Researcher: Which surface of the target does this minibinder cover?

Modeller: The target is a bacterial DinB-like domain-containing protein. The binder covers a patch of helices and neighbouring loops, where aromatic rings sit among charged side chains. Bear in mind that the structures and binding outcomes here all come from computation, not from measurement.

Researcher: The target sequence is: MEDPMSEPPYAARLRAVIDAAEPRLLALDAAATARRPAPGAWSPREIVGHLIDSASHNHQRFVRARWQDDLVFDGYAQDAWVDAQRYVDADWRELVALWALYNRHVARVMSATPDAVRTREHARHALDRIAWRTVPADRPATLDYFMADYVGHLEHHLRQVLGDDWALRTP

The starting binder is: QSLASLTDEEYWEFQDIMDEIDRALAEAAAADGAVLYYDSRGYPVIHYYNNYYDDDDDDVDVDNDELQELGLALLRLRRQ

The predicted pose of the binder on its target:
């Protein structure tokens, strides 16, 4: 039987998450989004800013994976990036808009990636360091897993901002 | 079993289990007068408030590798 769904499930999930989260993010009191809930924790503006940085780095990684023989990519200094871009001082609505648009594009990249490319096993990868739910360096990894992990990480951070009641759940 | 070997359904069930674990950690921290937050990697940290003239408040990192192993073990048990 032919596969009736050619796009990856996590790409559809990412779009659904954006559609659910965006109006809730915009409904937050914008002034309150600059407040850190604990010493050392990011404010909502910094979390959304981090998700923009994450989109930027992973967009490029996902595209490059089409022509690379491995999944080896550099990490980046996430705290330094958030601080340097002064997300805490940014306009909340502009951050949310950029986050939503960029991640809709990331979903398009995921959907445009052929199945053979996504399922290829790579013995060489950096998912022991750059994935949220890490894969040991001595186990093979796939772009499918890396893309699914990206969505899981994004949902995790959105839960920090919006709490538990908004999130999409599996049955 | 590696996370990379999970089916899509298994992966999202694993994430639901990890959310339950995080909630339990947050509740335990709150019972001790502490708060759970996440570092830039998305890993849990428990912040204990200092009362007076001691050094800064204490942060205790939670071992993410142990949490992932626990989550995978619980996933396997649910699917038996």
């Amino acid at each position: 039987m032919e596969d009736p769904m050619s796009e990856p499930p996590y790409a559809a999930r990412l779009r659904a998450v954006i559609d659910a989260a965006e109006p809730r993010l915009l409904a937050l009191d914008a002034a309150a989004t600059a407040r850190r809930p604990a010493p050392g924790a990011w404010s909502p503006r910094e979390i959304v800013g981090h998700l923009i940085d994450s989109a930027s780095h992973n967009h490029q990684r996902f595209v490059r994976a089409r022509w690379q023989d491995d999944l080896v990519f550099d990490g980046y200094a996430q705290d330094a990036w958030v601080d340097a871009q002064r997300y805490v001082d940014a306009d909340w609505r502009e951050l949310v808009a950029l986050w939503a648009l960029y991640n809709r594009h990331v979903a398009r990249v995921m959907s445009a990636t052929p199945d053979a490319v996504r399922t290829r096993e790579h013995a060489r990868h950096a998912l022991d360091r750059i994935a949220w739910r890490t894969v040991p360096a001595d186990r093979p990894a796939t772009l499918d897993y890396f893309m699914a992990d990206y969505v899981g990480h994004l949902e995790h951070h959105l839960r920090q901002v919006l709490g538990d009641d908004w999130a999409l759940r599996t049955p | 079993q590696s996370l990379a070997s999970l089916t899509d359904e298994e992966y999202w069930e694993f994430q639901d289990i990890m959310d339950e674990i995080d909630r339990a950690l947050a509740e335990a921290a709150a019972a001790d007068g502490a708060v759970l937050y996440y570092d830039s990697r998305g890993y849990p940290v428990i912040h204990y408030y200092n009362n007076y003239y001691d050094d800064d408040d204490d942060d205790v990192d939670v071992d993410n590798d142990e949490l992932q192993e626990l989550g995978l073990a619980l996933l396997r048990l649910r699917r038996q």

The first edit is Y37I, in the binder's first strand. What happens?

Modeller: It is expected to reduce affinity. Binder Tyr37 lies against target Gly40 and Ala41, whereas isoleucine reaches only Ala41. Binder Asn64 also loses its hydrogen bond to target Arg133. A flat ring probably covers this loop of small residues better than a branched chain can.

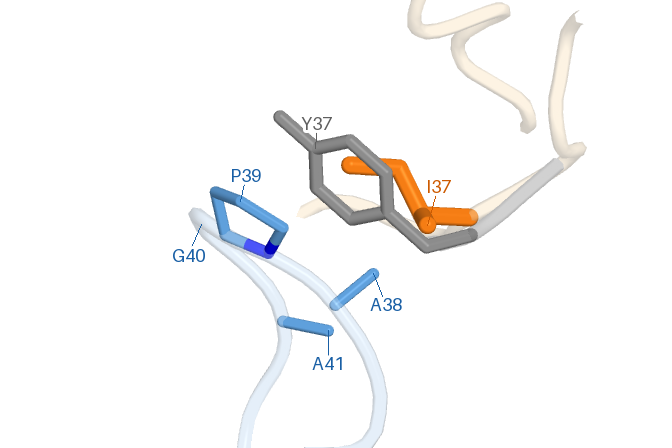
Y37I beside target Ala38, Pro39, Gly40 and Ala41, with the old side chain gray, the new one orange and target residues blue. Only one of the repeated predictions is pictured each time, with dashes for its possible hydrogen bonds; the text goes by what most predictions agree on, which may be fewer bonds.

Researcher: What about S40N, in the loop after that strand?

Modeller: This design is less likely to bind, by the model. Binder Ser40 rests on target Trp42 and hydrogen-bonds to target Asp79. Asparagine keeps both interactions and presses against Asp79 too, so no lost contact explains the result. The larger side chain may be an awkward fit.

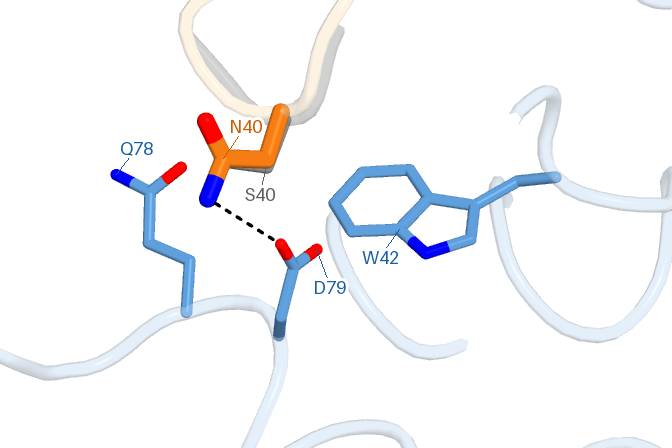
S40N with target Trp42, Gln78 and Asp79.

Researcher: And Y43I, in the second strand?

Modeller: The edit is predicted to destabilize the complex severely. Binder Tyr43 both leans on target Trp132 and hydrogen-bonds to its backbone. Isoleucine has neither a ring nor a polar group, which may be why the model cannot place this binder reliably.

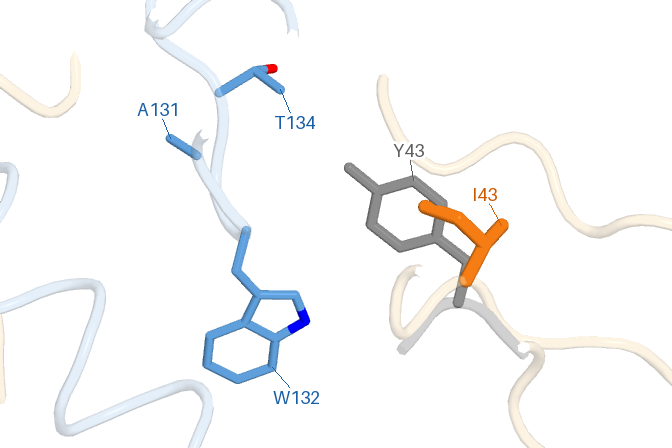
Y43I with target Ala131, Trp132 and Thr134.

Researcher: How does R23M, in the first helix, fare?

Modeller: Expect it to reduce affinity. Binder Arg23 only grazes target Asp164, and methionine finds no lasting partner. Losing a positive charge near that acid might matter, though so faint a contact is thin evidence.

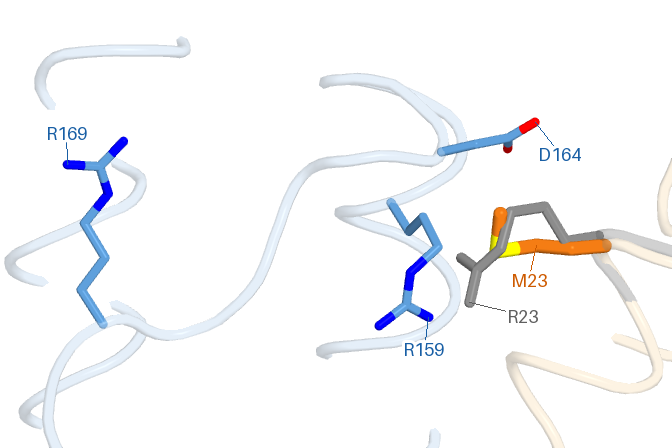
R23M with target Arg159, Asp164 and Arg169.

Researcher: In the same helix, what does Q15V do?

Modeller: By the model, it makes binding less likely. Binder Gln15 lies against target Trp132, while valine touches target Arg169 instead. Leaving the tryptophan may be the cost, and valine's branching close to the backbone also tends to suit helices poorly.

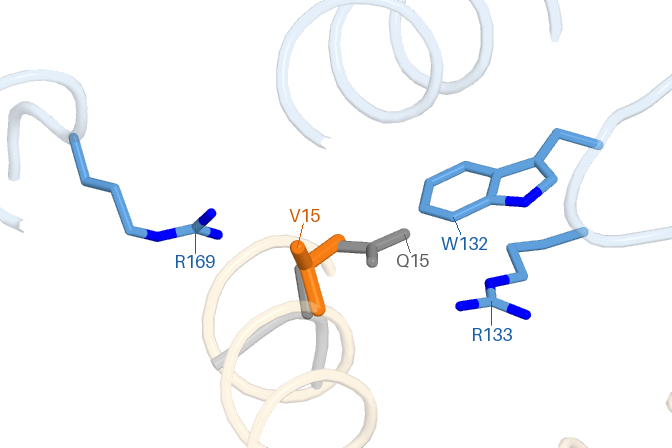
Q15V with target Trp132, Arg133 and Arg169.

Researcher: Back at binder position 37, what about Y37N?

Modeller: That is expected to reduce affinity sharply. The model gives no dependable arrangement of the complex, so I cannot say what asparagine touches. Being small and polar, it presumably replaces tyrosine's cover over target Gly40 and Ala41 even less well than isoleucine does.

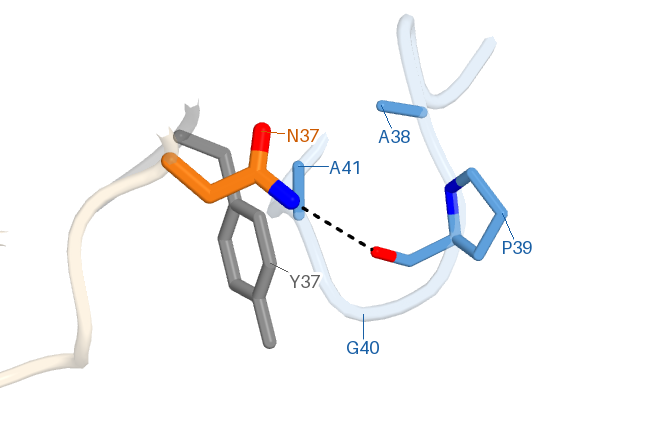
Y37N beside the target loop from Ala38 to Ala41.

Researcher: What follows from E13S, in the first helix?

Modeller: The complex is predicted to be strongly destabilized. Binder Glu13 has no persistent contact with the target, yet with serine the binder's placement becomes uncertain. The contacts don't explain this. Serine's weaker preference for helices is one possibility.

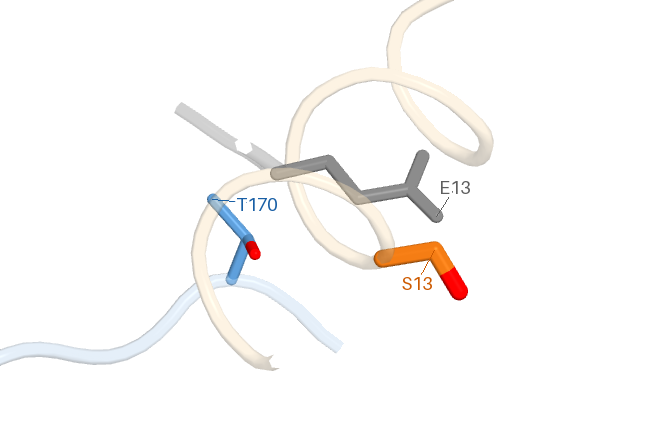
E13S near target Thr170, with the variant laid onto the earlier design's pose.

Researcher: And D39N, in the first strand?

Modeller: This edit is expected to enhance affinity, and it gives us a new working design. Binder Asp39 has no regular partner, and asparagine just brushes target His157. More happens around it: binder Ser40 meets target Gln78, binder Arg41 hydrogen-bonds to the backbone of target Ala131, and binder Tyr49 settles on target Pro39. Meanwhile the first helix gives up contacts with target Pro9, Ala148 and Val151. Removing the negative charge may let the neighbouring loop sit more comfortably.

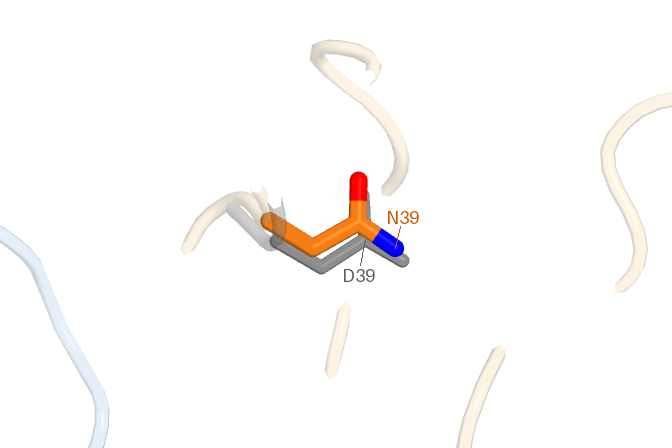
D39N, with no target residue close enough to be drawn.

Researcher: With Asn39 in place, what does H47M do in the second strand?

Modeller: Binding becomes less likely, by the model. Both histidine and methionine lie on target Pro39. The first helix picks up contacts with target Pro9, Ala148 and Gly152, but binder Ser40 loses its hydrogen bonds to target His50 and Gln78. A ring may seat better on the proline than a flexible chain, though these mixed changes leave the cause unclear.

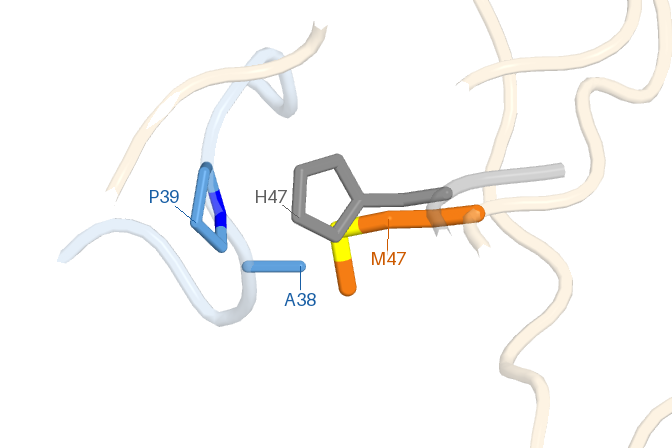
H47M with target Ala38 and Pro39.

Researcher: What about D8F, early in the first helix?

Modeller: It is predicted to stabilize the complex. Binder Asp8 hardly reaches target Pro9, whereas phenylalanine nestles against target Pro9, Tyr10 and Asp144. Nearby, binder Tyr11 gains contact with target Ala148 and a hydrogen bond to target Asp149, and binder Trp12 returns to target Val151. Binder Ser40 and Tyr49 let go of target Gln78 and Pro39, respectively. The likely benefit is a nonpolar ring against proline and tyrosine, with one less negative charge near an aspartate. The working design now carries D39N and D8F.

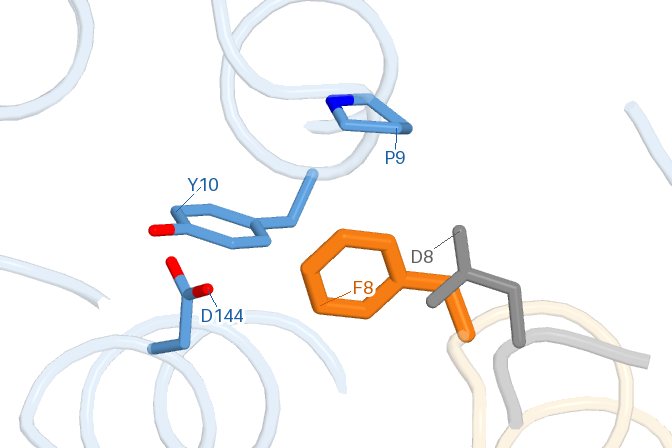
D8F with target Pro9, Tyr10 and Asp144.

Researcher: How does Y37L compare with that design?

Modeller: Leucine is expected to reduce affinity. It gives up tyrosine's hold on target Gly40 and Ala41 and only skims target Ala38. Binder His47 leaves target Pro39, and binder Asn64 loses its hydrogen bond to target Arg133. Taken with isoleucine and asparagine, this suggests that the position needs tyrosine's broad shape, and that being hydrophobic is not enough.

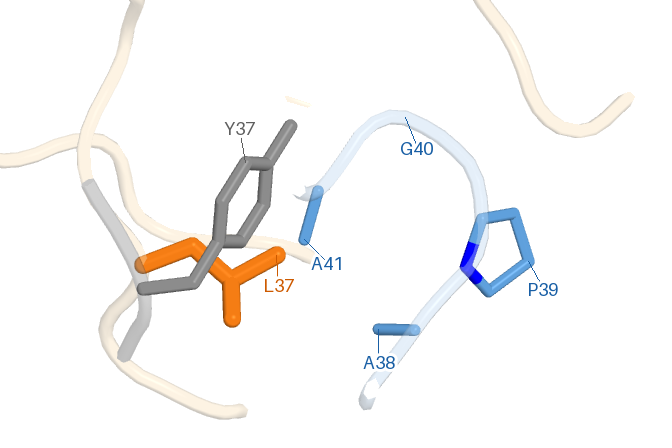
Y37L beside target Ala38, Pro39, Gly40 and Ala41.

Researcher: And next door, Y38F?

Modeller: That design is more likely to bind, by the model, so Phe38 joins the working design. Either ring lies against target His156 and Gln160, and binder Phe8 now also reaches target Ala148. The tyrosine hydroxyl has no hydrogen bond to the target, so removing it may spare the cost of shedding water from an unpaired polar group.

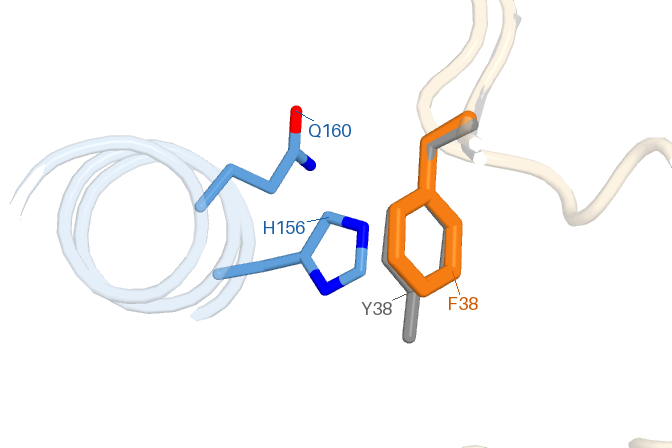
Y38F with target His156 and Gln160.

Researcher: In the first helix, what does Y11N do?

Modeller: A large reduction in affinity is expected. Binder Tyr11 rests against target Tyr145 and Asp149 and hydrogen-bonds to the latter. Asparagine makes only glancing contact with target Tyr145 and Ala148, and binder Phe8 slips off target Asp144. Binder Arg23 and Ser40 gain contacts with target Asp164 and Gln78, respectively, but these apparently cannot compensate. Asparagine is probably too short for the job.

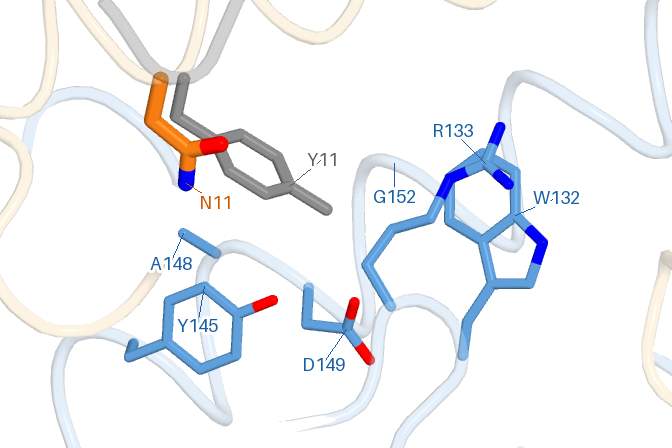
Y11N among target residues including Tyr145, Ala148 and Asp149.

Researcher: And Y11F, at the same position?

Modeller: It too is predicted to destabilize the complex greatly, leaving no trustworthy placement of the binder. Phenylalanine keeps the ring but lacks the hydroxyl that bonds to target Asp149. Together, the two edits suggest that this position needs both reach and a hydrogen-bond donor. Unlike the hydroxyl at binder position 38, this one has a partner on the target.

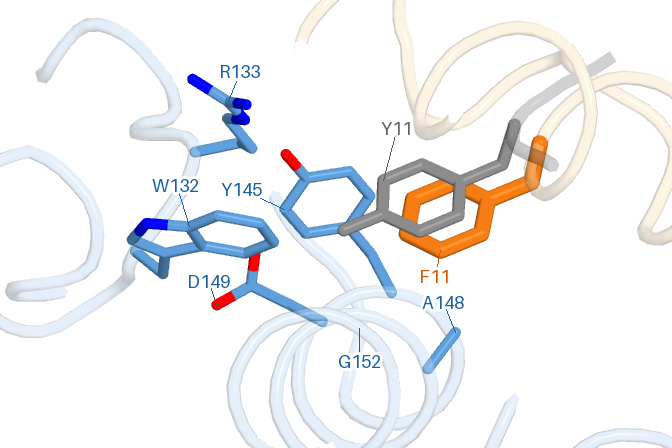
Y11F among target residues including Tyr145, Ala148 and Asp149.

Researcher: What about D56A, in the binder's acidic loop?

Modeller: Predicted affinity is essentially unchanged, and the working design stays as it is. Neither aspartate nor alanine keeps up a contact with the target, so this charge appears to contribute little.

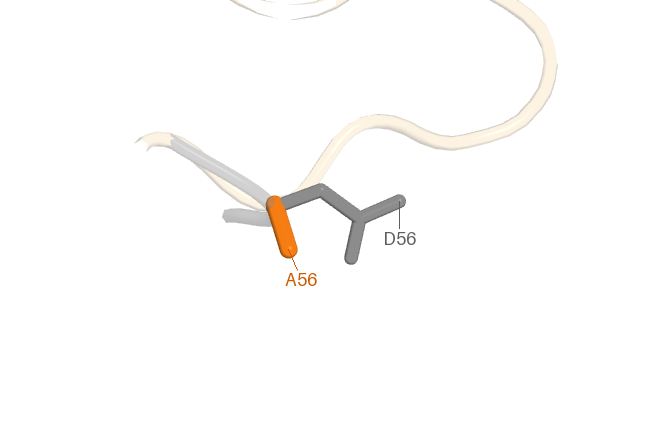
D56A, with no target residue near enough to show.

Researcher: How does S40A fare?

Modeller: By the model, it is about as likely to bind, and it is not carried forward. Alanine loses serine's hydrogen bond to target Asp79 but stays on target Trp42, touches target Gln78 and makes a backbone hydrogen bond to target His50. Given the earlier asparagine result, small size may matter more here than bonding to Asp79.

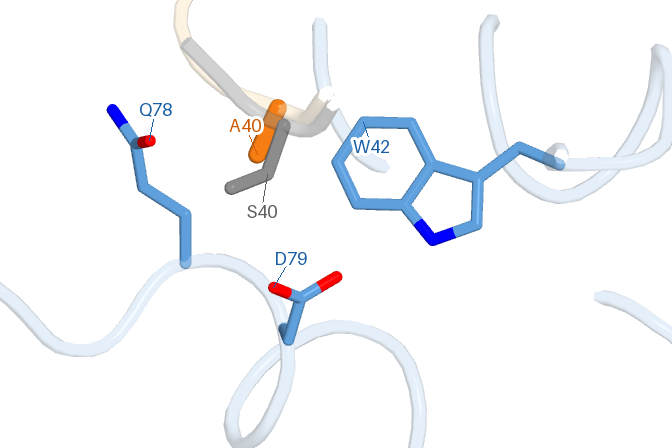
S40A with target Trp42, Gln78 and Asp79.

Researcher: And N51P, in the loop after the second strand?

Modeller: The predicted stability of the complex hardly moves, so Asn51 stays. Neither residue engages the target consistently. Binder Asp56 comes to touch target Gly40, while binder Arg23 draws near the like charge of target Arg169. The loop seems to tolerate proline's rigidity without profiting from it.

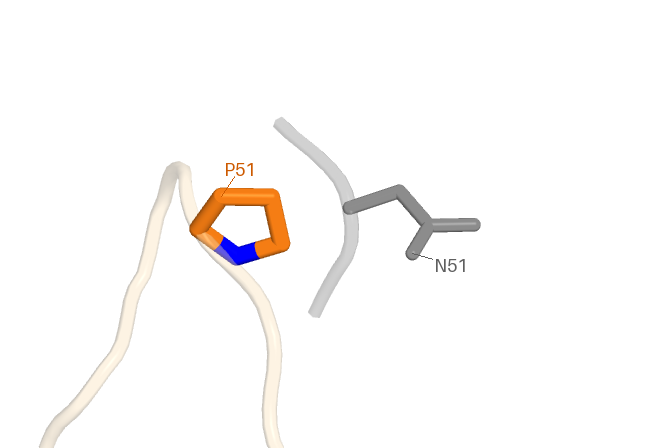
N51P, with the old binder laid onto the new pose and no target residue close enough to be drawn.

Researcher: Which design is best overall?

Modeller: The one carrying D39N, D8F and Y38F. It is far more likely to bind than the starting design, by the model, and its interface is predicted with confidence.

Its sequence is: QSLASLTFEEYWEFQDIMDEIDRALAEAAAADGAVLYFNSRGYPVIHYYNNYYDDDDDDVDVDNDELQELGLALLRLRRQ

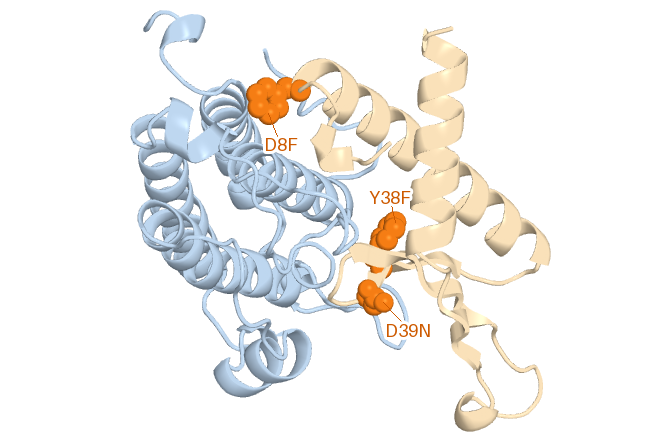
The whole final complex, with the target pale blue, the binder pale orange and side chains that differ from the start as orange spheres.

Researcher: So what does this target want from a binder?

Modeller: The predictions favor aromatic rings matched to their surroundings. On the binder's first helix, that means Phe8 against target Pro9 and Tyr10, and Tyr11 bonding to target Asp149. On the strands, it means Tyr37 over target Gly40 and Ala41, Phe38 against target His156 and Gln160, and Tyr43 at target Trp132. They also favor a small residue at binder position 40, neutral asparagine over aspartate at 39, and keeping Gln15 and His47.

Other contacts are present but untested by edits: binder Trp12 lies on target Val151, binder Asp16 and Asp19 form salt bridges with target Arg169 and Arg159, and binder Phe14, Met18, Asn64 and Gln68 gather around target Arg133.

The predictions argue against trading the interface tyrosines for smaller side chains, or removing a hydroxyl that has a partner. They also warn against assuming that a residue with little target contact is free to change: edits at binder Asn51 and Asp56 are tolerated, but those at Glu13 and Arg23 are expected to reduce affinity.